The target is a DUF982 domain-containing protein from the Rhizobium/Agrobacterium group.

Target sequence: MANTLFDKPLFVKTSRYVQELASLEDVFDFLDEWPIDKRGDTYEVLSKACRMAAQGIFPLPAIRENVRRFLLKERVLANIEEVPLFAGRTTDRNLGS

Starting antibody Fv, with each chain numbered sequentially: VH: QVQLQESGAELVRPGASVKLSCKASGYNSKNYYINWVKQRPGQGLEWIGNIILSSGDTNYNQKFKDKATLTVDKSSNTAYIQLSSPTSEDSAVYYCTRIGERRSYWGQGTTLTVSA VL: DIQLTQSPALMSASPGEKVTMTCSASSSVDMLYWYQQKPRSSPKPWIYLTSNLQSGVPARFSGSGSGTSYSLTISSMEAEDAATYYCQQSSRSSITFGGGTKLELK

Predicted starting complex, target first:
Amino acid sequence: MANTLFDKPLFVKTSRYVQELASLEDVFDFLDEWPIDKRGDTYEVLSKACRMAAQGIFPLPAIRENVRRFLLKERVLANIEEVPLFAGRTTDRNLGS
Amino acid sequence: QVQLQESGAELVRPGASVKLSCKASGYNSKNYYINWVKQRPGQGLEWIGNIILSSGDTNYNQKFKDKATLTVDKSSNTAYIQLSSPTSEDSAVYYCTRIGERRSYWGQGTTLTVSA
Amino acid sequence: DIQLTQSPALMSASPGEKVTMTCSASSSVDMLYWYQQKPRSSPKPWIYLTSNLQSGVPARFSGSGSGTSYSLTISSMEAEDAATYYCQQSSRSSITFGGGTKLELK
């Protein structure tokens, strides 16, 4: 929608790389790739909250926090100390277009 | 990049078994649905069903549950649709597609012609 | 399950005209998607999550709606916009398409 950019990005550690989630759009891309066999209640709640945020119903800062908690629970949240601050800026963080 | 490559056009006689394929490639995991969509000449899009590449689990549109069988070959990352007892009403373009919340990717379509 | 009804089935517009087409759902849907299809081509993703343009879609396109009533609007018709447009919804693990609106250049 209008502003979907987080004030600070979140980082997801995968098997061999770190994925940056800087926006609601990045979160939708991440959720689309989340393993189907792991799509339980917390995934469904988060997915619905993200759709509500896309409609302007749910506030974006609350989405960032919900995503952070999801990543933590799934043990894939990368801390800022584990990720070089500017690594992959143009490839991982750009809004795209 | 995610790419879906479908098998080539097919011409079959009524009742002959036919099996179309969709090979998925790209950087993404196998944990997503491959959907099959039918489009008859000059007609709209009809969802047939989907299958998870990694598990083979399926969901079917009830209209097609007795017509279509969806399978996967996990080792080749390929999804298949088999049509039972084809008739002229099965003549259509068959698309495989991955539909997400933000992005969707479509194969080029496979034209199936069932001779009269 | 949910049926999507698109109106009109066929329409034409001259360059510069505003175009609006609708997609009605038999029951409330969360989000609606739009595809553009030209002859001999697969459908192209056009609008996602009701109102968001896919990359490369001209800014003259917009989508709106909620509940059971949705629309796609072209603020000023261009020749390249002549195509068939389909709406689509996803619920759980099933998908429904509308019947399509064919837009022709007048």

Every structure and outcome here comes from computer prediction, and none has been confirmed by experiment.

## Step 1: heavy 100 and 101

We begin in CDR-H3, with arginine in place of heavy Gly100 and leucine in place of heavy Glu101. Predicted binding is essentially unchanged. The arginine forms salt bridges with target Asp29 and Asp32, while the leucine rests against target Leu24, Glu25 and Phe28. The glutamate's bridge to target Arg51 disappears, however, and the antibody docks differently. Gains and losses may cancel, and we keep the starting design.

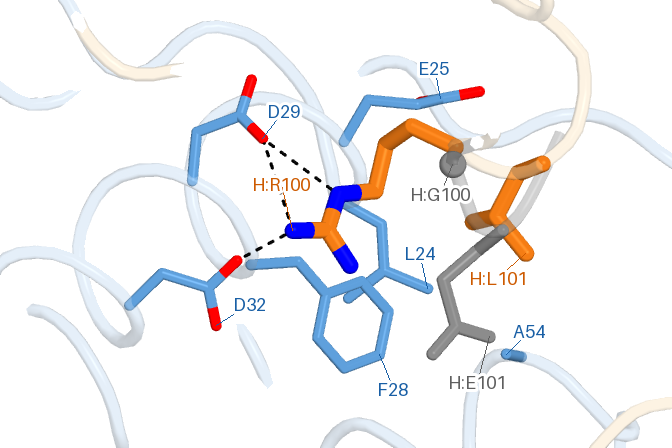
Heavy Gly100 to arginine and Glu101 to leucine near target Phe28, Asp29 and Asp32, with the old binder overlaid on the new pose: old side chains gray, new ones orange, target residues blue. These views use one predicted model apiece and draw its polar contacts as dashes; a bond that most other predictions lack is treated as absent in the text.

## Step 2: heavy 98 and light 30

With proline in place of heavy Arg98 and phenylalanine in place of light Asp30, the design ranks far lower. The original residues form salt bridges with target Glu33 and Arg51, respectively, and neither replacement is charged. Proline may also distort the base of CDR-H3. No reliable complex emerges, so these explanations remain guesses, and both edits are dropped.

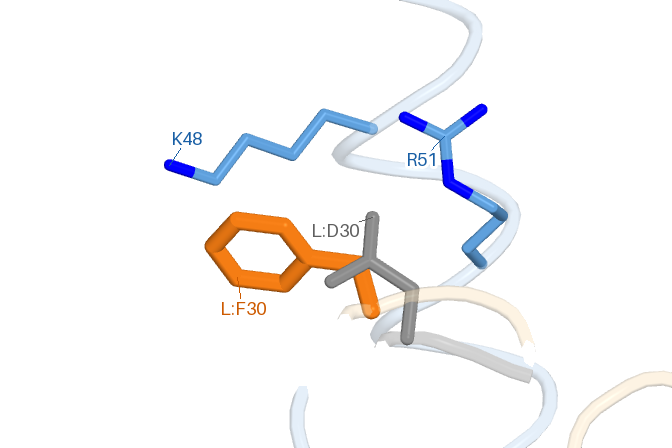
Light Asp30 to phenylalanine, near target Lys48 and Arg51.

## Step 3: heavy 99 and light 31

Next come aspartate in place of heavy Ile99 and glutamine in place of light Met31. Computed binding goes down. Ile99 has no lasting target contact, whereas Met31 lies against target Arg51, Ala54 and Gln55. The new pose is too uncertain to show which edit matters, and neither is kept.

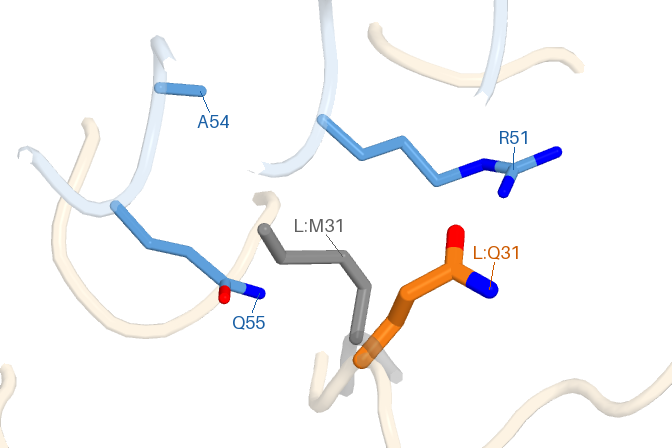
Light Met31 to glutamine, near target Arg51, Ala54 and Gln55.

## Step 4: heavy 32 and 102

Now take isoleucine in place of heavy Tyr32 and histidine in place of heavy Arg102. Predicted binding is improved. Position 32, in CDR-H1, only grazes the target before and after. Histidine stays against target Glu25 and Asp29, trading arginine's salt bridge to Asp29 for a hydrogen bond, and light Tyr48 gains a hydrogen bond to target Glu25. This acidic patch seems not to require a charge at 102, though we cannot separate the edits. Together they give the best design so far.

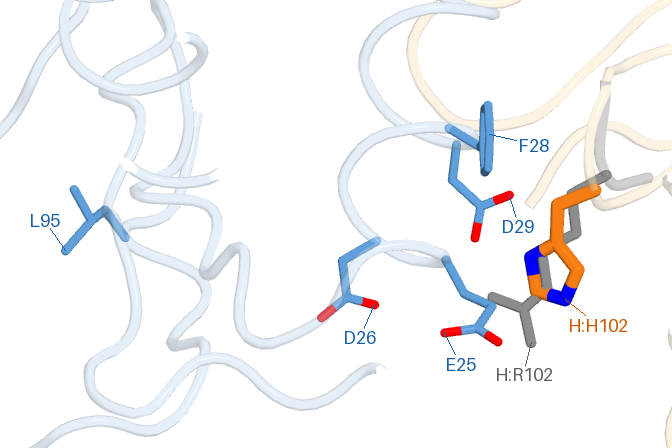
Heavy Arg102 to histidine, near target Glu25, Asp26, Phe28 and Asp29.

## Step 5: heavy 103 and light 48

Phenylalanine in place of heavy Arg103, with arginine in place of light Tyr48, sends computed binding sharply down. The phenylalanine sits against target Glu25 and Asp29 but cannot reproduce the salt bridge to Asp29. The new arginine, in the framework, loses tyrosine's hydrogen bond to Glu25 and makes only glancing contact. The pose shifts, and heavy His102 also lets go of Asp29. Leaving these carboxylates without partners is the likely cost, and we discard both edits.

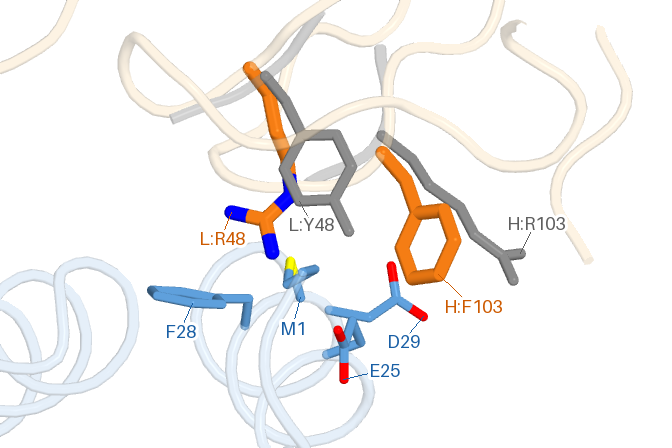
Heavy Arg103 to phenylalanine and light Tyr48 to arginine, near target Glu25, Phe28 and Asp29.

## Step 6: heavy 27 and light 49

We try methionine in place of heavy Tyr27 and asparagine in place of light Leu49. The ranking holds about level. Methionine retains little of tyrosine's contact with target Tyr17. In a shifted pose, position 49 of CDR-L2 moves from target Phe28 to Arg51, and light Asp30 loses its bridge to that arginine. The contacts do not explain why this costs so little. Neither edit carries forward.

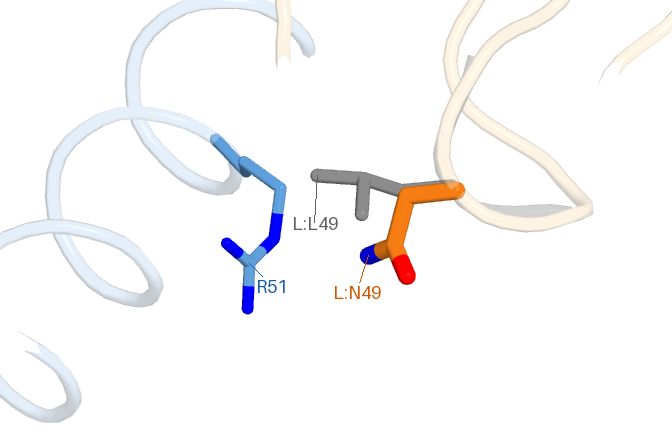
Light Leu49 to asparagine near target Arg51, with the old binder overlaid on the new pose.

## Step 7: heavy 27 and light 49

The same positions receive phenylalanine in place of heavy Tyr27 and lysine in place of light Leu49. Predicted binding is greatly reduced. Phenylalanine keeps the ring that meets target Tyr17, so suspicion falls on lysine, which would bring positive charge near target Phe28 and Arg51. Without a trustworthy pose or a separate test, that is only an inference. Both edits are set aside.

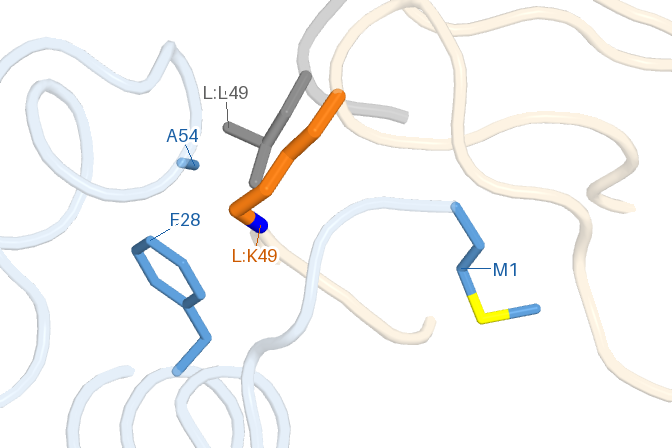
Light Leu49 to lysine, near target Met1, Phe28 and Ala54.

## Step 8: heavy 101

With isoleucine in place of heavy Glu101, the design ranks higher. Glutamate forms a salt bridge with target Arg51. Isoleucine gives that up but lies against the same arginine, keeps the contacts with target Phe28 and Asp32, and reaches target Leu31. The backbone hydrogen bond to Asp32 survives. Filling this partly hydrophobic site, and removing a negative charge beside Asp32, appears to be worth more than the bridge. This is now the best design so far.

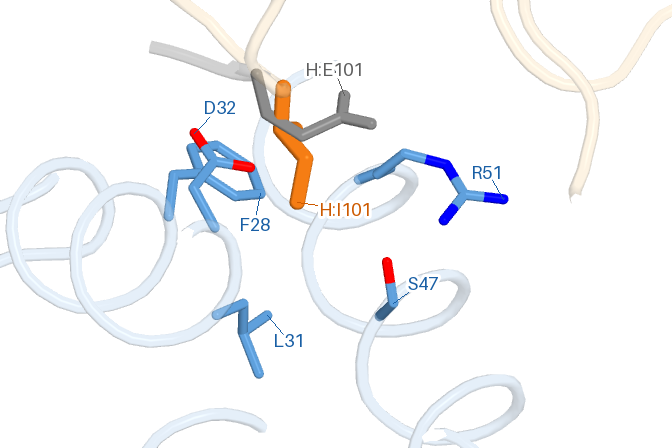
Heavy Glu101 to isoleucine, among target Phe28, Leu31, Asp32 and Arg51.

## Step 9: heavy 28

Serine in place of heavy Asn28 leaves predicted binding about the same. This CDR-H1 position keeps its backbone hydrogen bond to target Glu33, and the serine hydroxyl bonds to it too. An added hydrogen bond may gain little when water can serve equally well. Asn28 stays.

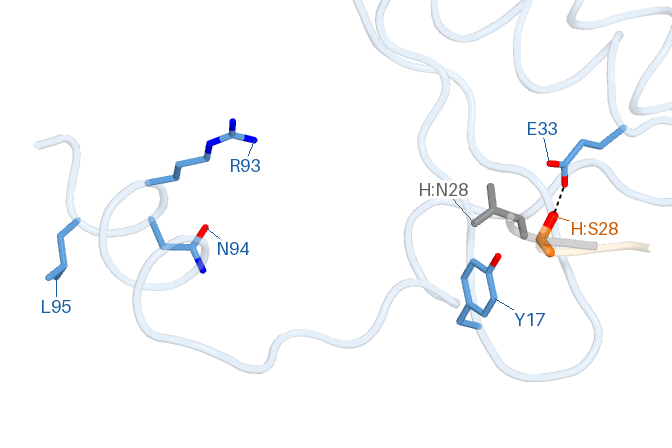
Heavy Asn28 to serine, near target Tyr17 and Glu33.

## Step 10: heavy 32 and 101

Here we have valine in place of heavy Ile32 and threonine in place of heavy Ile101. Computed binding hardly moves. Valine meets target Glu33 just as isoleucine does. Threonine holds on to target Phe28 and Arg51 and no longer reaches Leu31, but its hydroxyl bonds to target Asp32, perhaps making up the difference. We retain both isoleucines.

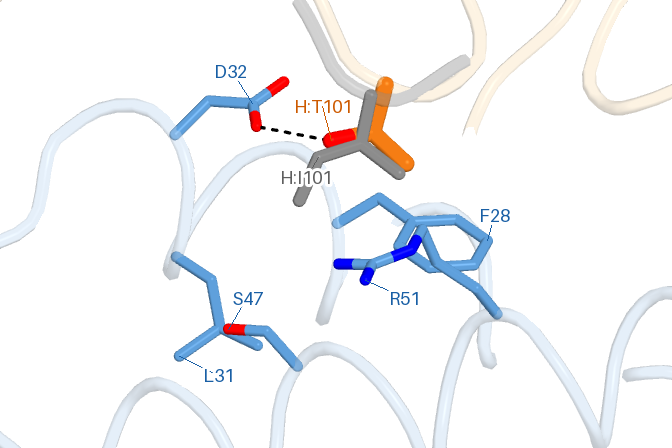
Heavy Ile101 to threonine, among target Phe28, Leu31, Asp32 and Arg51.

## Step 11: heavy 26 and light 49

Given aspartate in place of heavy Gly26 and valine in place of light Leu49, the design ranks lower. Position 26 stays clear of the target, yet nearby heavy Asn28 and Ser29 lose their hydrogen bonds to target Glu33. The shorter valine touches target Arg51 and Gln55 but loses Phe28 and the backbone bond to Gln55. A disturbed CDR-H1, poorer packing or both could be responsible. Neither edit is adopted.

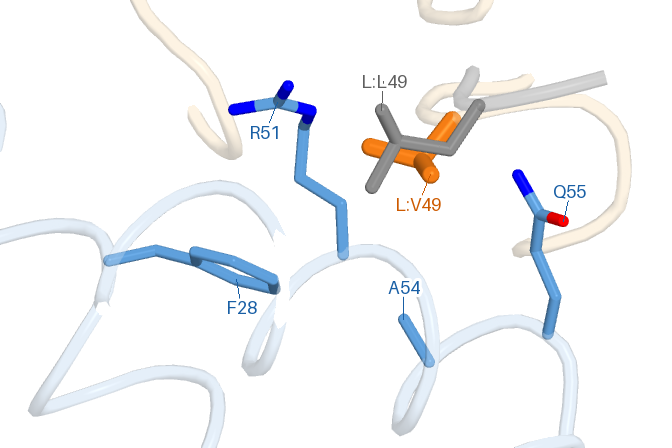
Light Leu49 to valine, near target Phe28, Arg51, Ala54 and Gln55.

## Step 12: heavy 33

For valine in place of heavy Tyr33, predicted binding is effectively unchanged. Both side chains rest against target Ile36, so the aromatic ring seems unnecessary for this hydrophobic contact. With nothing gained, the tyrosine remains.

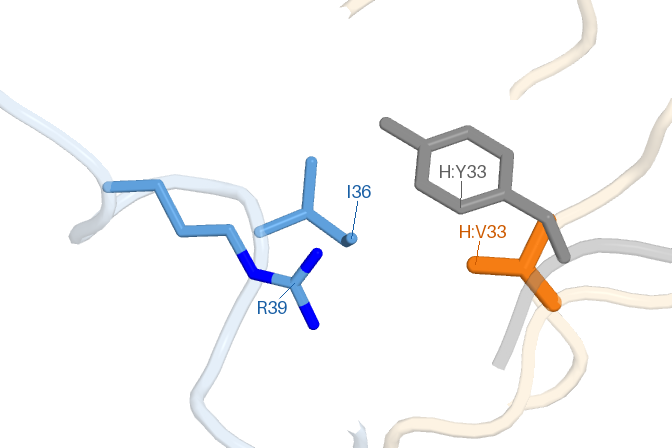
Heavy Tyr33 to valine, near target Ile36 and Arg39.

## Step 13: heavy 33 and 55

Proline in place of heavy Tyr33, together with asparagine in place of heavy Ser55, ranks about the same. Position 55, in CDR-H2, makes no consistent contact either way. Proline loses target Ile36, and heavy Asn28 and Ser29 lose their bonds to target Glu33. These contacts may contribute little, which also cautions against blaming those bonds alone for step 11. We take neither edit.

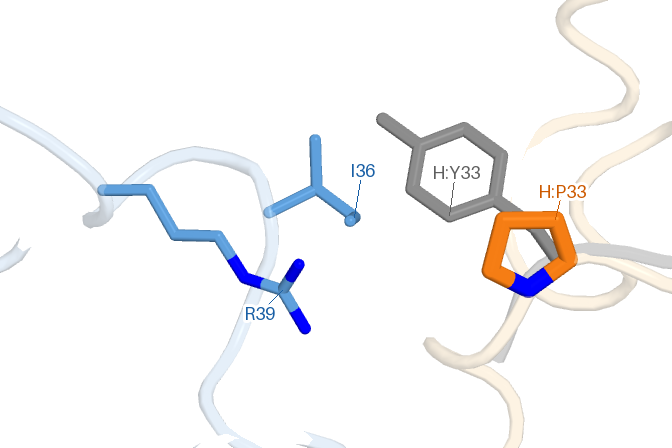
Heavy Tyr33 to proline, near target Ile36 and Arg39.

## Step 14: heavy 101

When we put valine in place of heavy Ile101, computed binding goes down. Valine, one carbon smaller, keeps target Phe28, Arg51 and the backbone bond to Asp32, but its side chain falls away from Leu31 and Asp32. Threonine is similar in size, yet offers Asp32 a hydroxyl that valine lacks. The site seems to reward either fuller packing or a polar substitute for it. Ile101 stays.

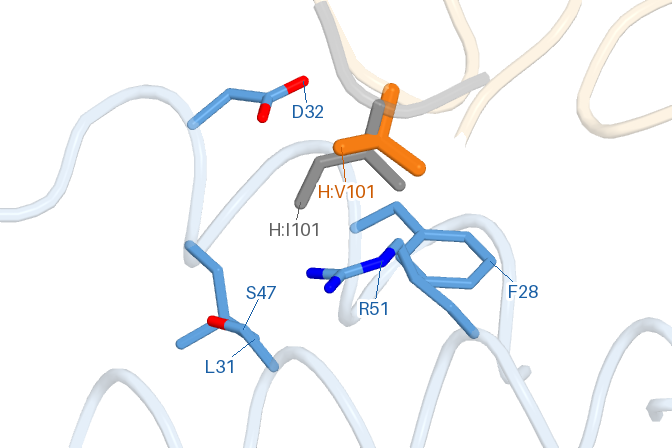
Heavy Ile101 to valine, among target Phe28, Leu31, Asp32 and Arg51.

## Step 15: heavy 28

Valine in place of heavy Asn28 makes no real difference to predicted binding. The backbone hydrogen bond to target Glu33 fades to a faint touch. Taken with the serine result, this suggests a tolerant position, and we leave it as asparagine.

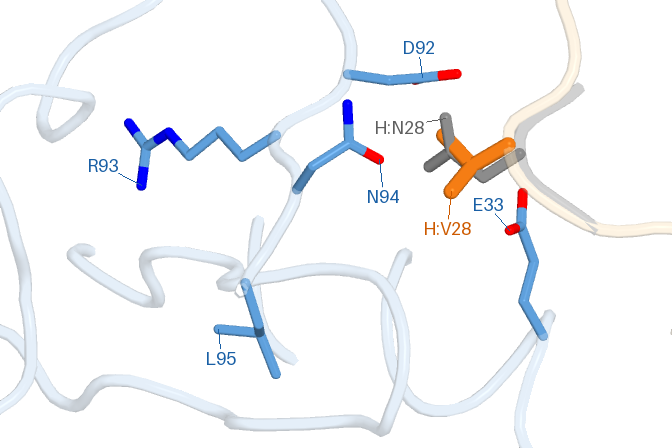
Heavy Asn28 to valine, near target Glu33, Arg93 and Asn94.

## Step 16: heavy 31 and light 52

With serine in place of heavy Asn31 and leucine in place of light Asn52, computed binding stays level. Serine remains against target Pro35, while its hydrogen bond goes to the backbone of target Ile36 instead of Glu33. Leucine settles against target Ala54, which asparagine only brushes. These look like even exchanges, and neither is retained.

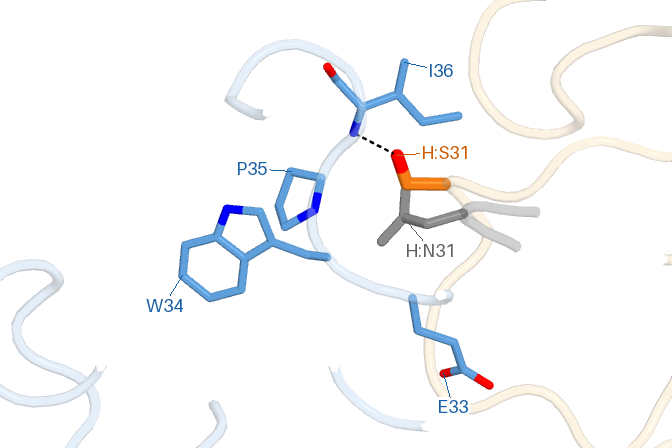
Heavy Asn31 to serine, near target Glu33, Trp34, Pro35 and Ile36.

## Step 17: heavy 102 and light 31

Now consider serine in place of heavy His102 and glutamate in place of light Met31. Predicted binding is improved. Methionine simply lies against target Arg51, while glutamate forms a salt bridge with it, taking over from light Asp30 in CDR-L1. The small serine keeps target Phe28 and withdraws from Glu25. As the pose shifts, heavy Arg103 reaches target Glu25 and bridges to Asp26, and light Tyr48 hydrogen-bonds to Glu25. Serine may make room for better charge pairing, though neither edit is tested alone. Both are kept.

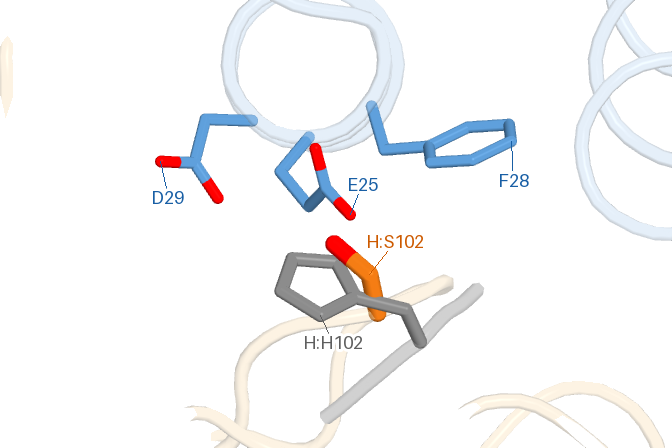
Heavy His102 to serine, near target Glu25, Phe28 and Asp29.

## What this target wants

The best design overall carries heavy Ile32, Ile101 and Ser102, and light Glu31. It ranks far higher than the start, and its interface is predicted with confidence.

Final sequence: VH: QVQLQESGAELVRPGASVKLSCKASGYNSKNIYINWVKQRPGQGLEWIGNIILSSGDTNYNQKFKDKATLTVDKSSNTAYIQLSSPTSEDSAVYYCTRIGISRSYWGQGTTLTVSA VL: DIQLTQSPALMSASPGEKVTMTCSASSSVDELYWYQQKPRSSPKPWIYLTSNLQSGVPARFSGSGSGTSYSLTISSMEAEDAATYYCQQSSRSSITFGGGTKLELK

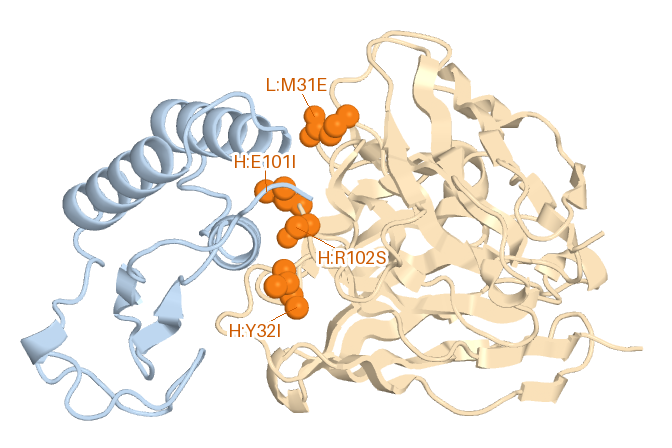
The whole final complex, target pale blue and binder pale orange, with side chains that differ from the start as orange spheres.

The predictions favor a hydrophobic center flanked by complementary charges. The clearest evidence is at heavy 101, where isoleucine fits against target Phe28, Asp32 and Arg51 and outranks both glutamate and valine. Leucine at light 49 covers the same phenylalanine and arginine.

Around that center, the favored design has arginine at heavy 103 for target Asp26 and Asp29, arginine at heavy 98 for target Glu33, and glutamate at light 31 for target Arg51. Tyrosine at light 48 supplies a hydrogen bond to target Glu25. Heavy 102 can be small and uncharged, while heavy 28 and 33 tolerate quite different side chains.

The predictions argue against shrinking heavy 101 to valine. Less firmly, since the evidence comes from paired edits, they disfavor lysine or valine at light 49, aspartate at heavy 26 or 99, and replacements that strip the target's charged residues of their partners.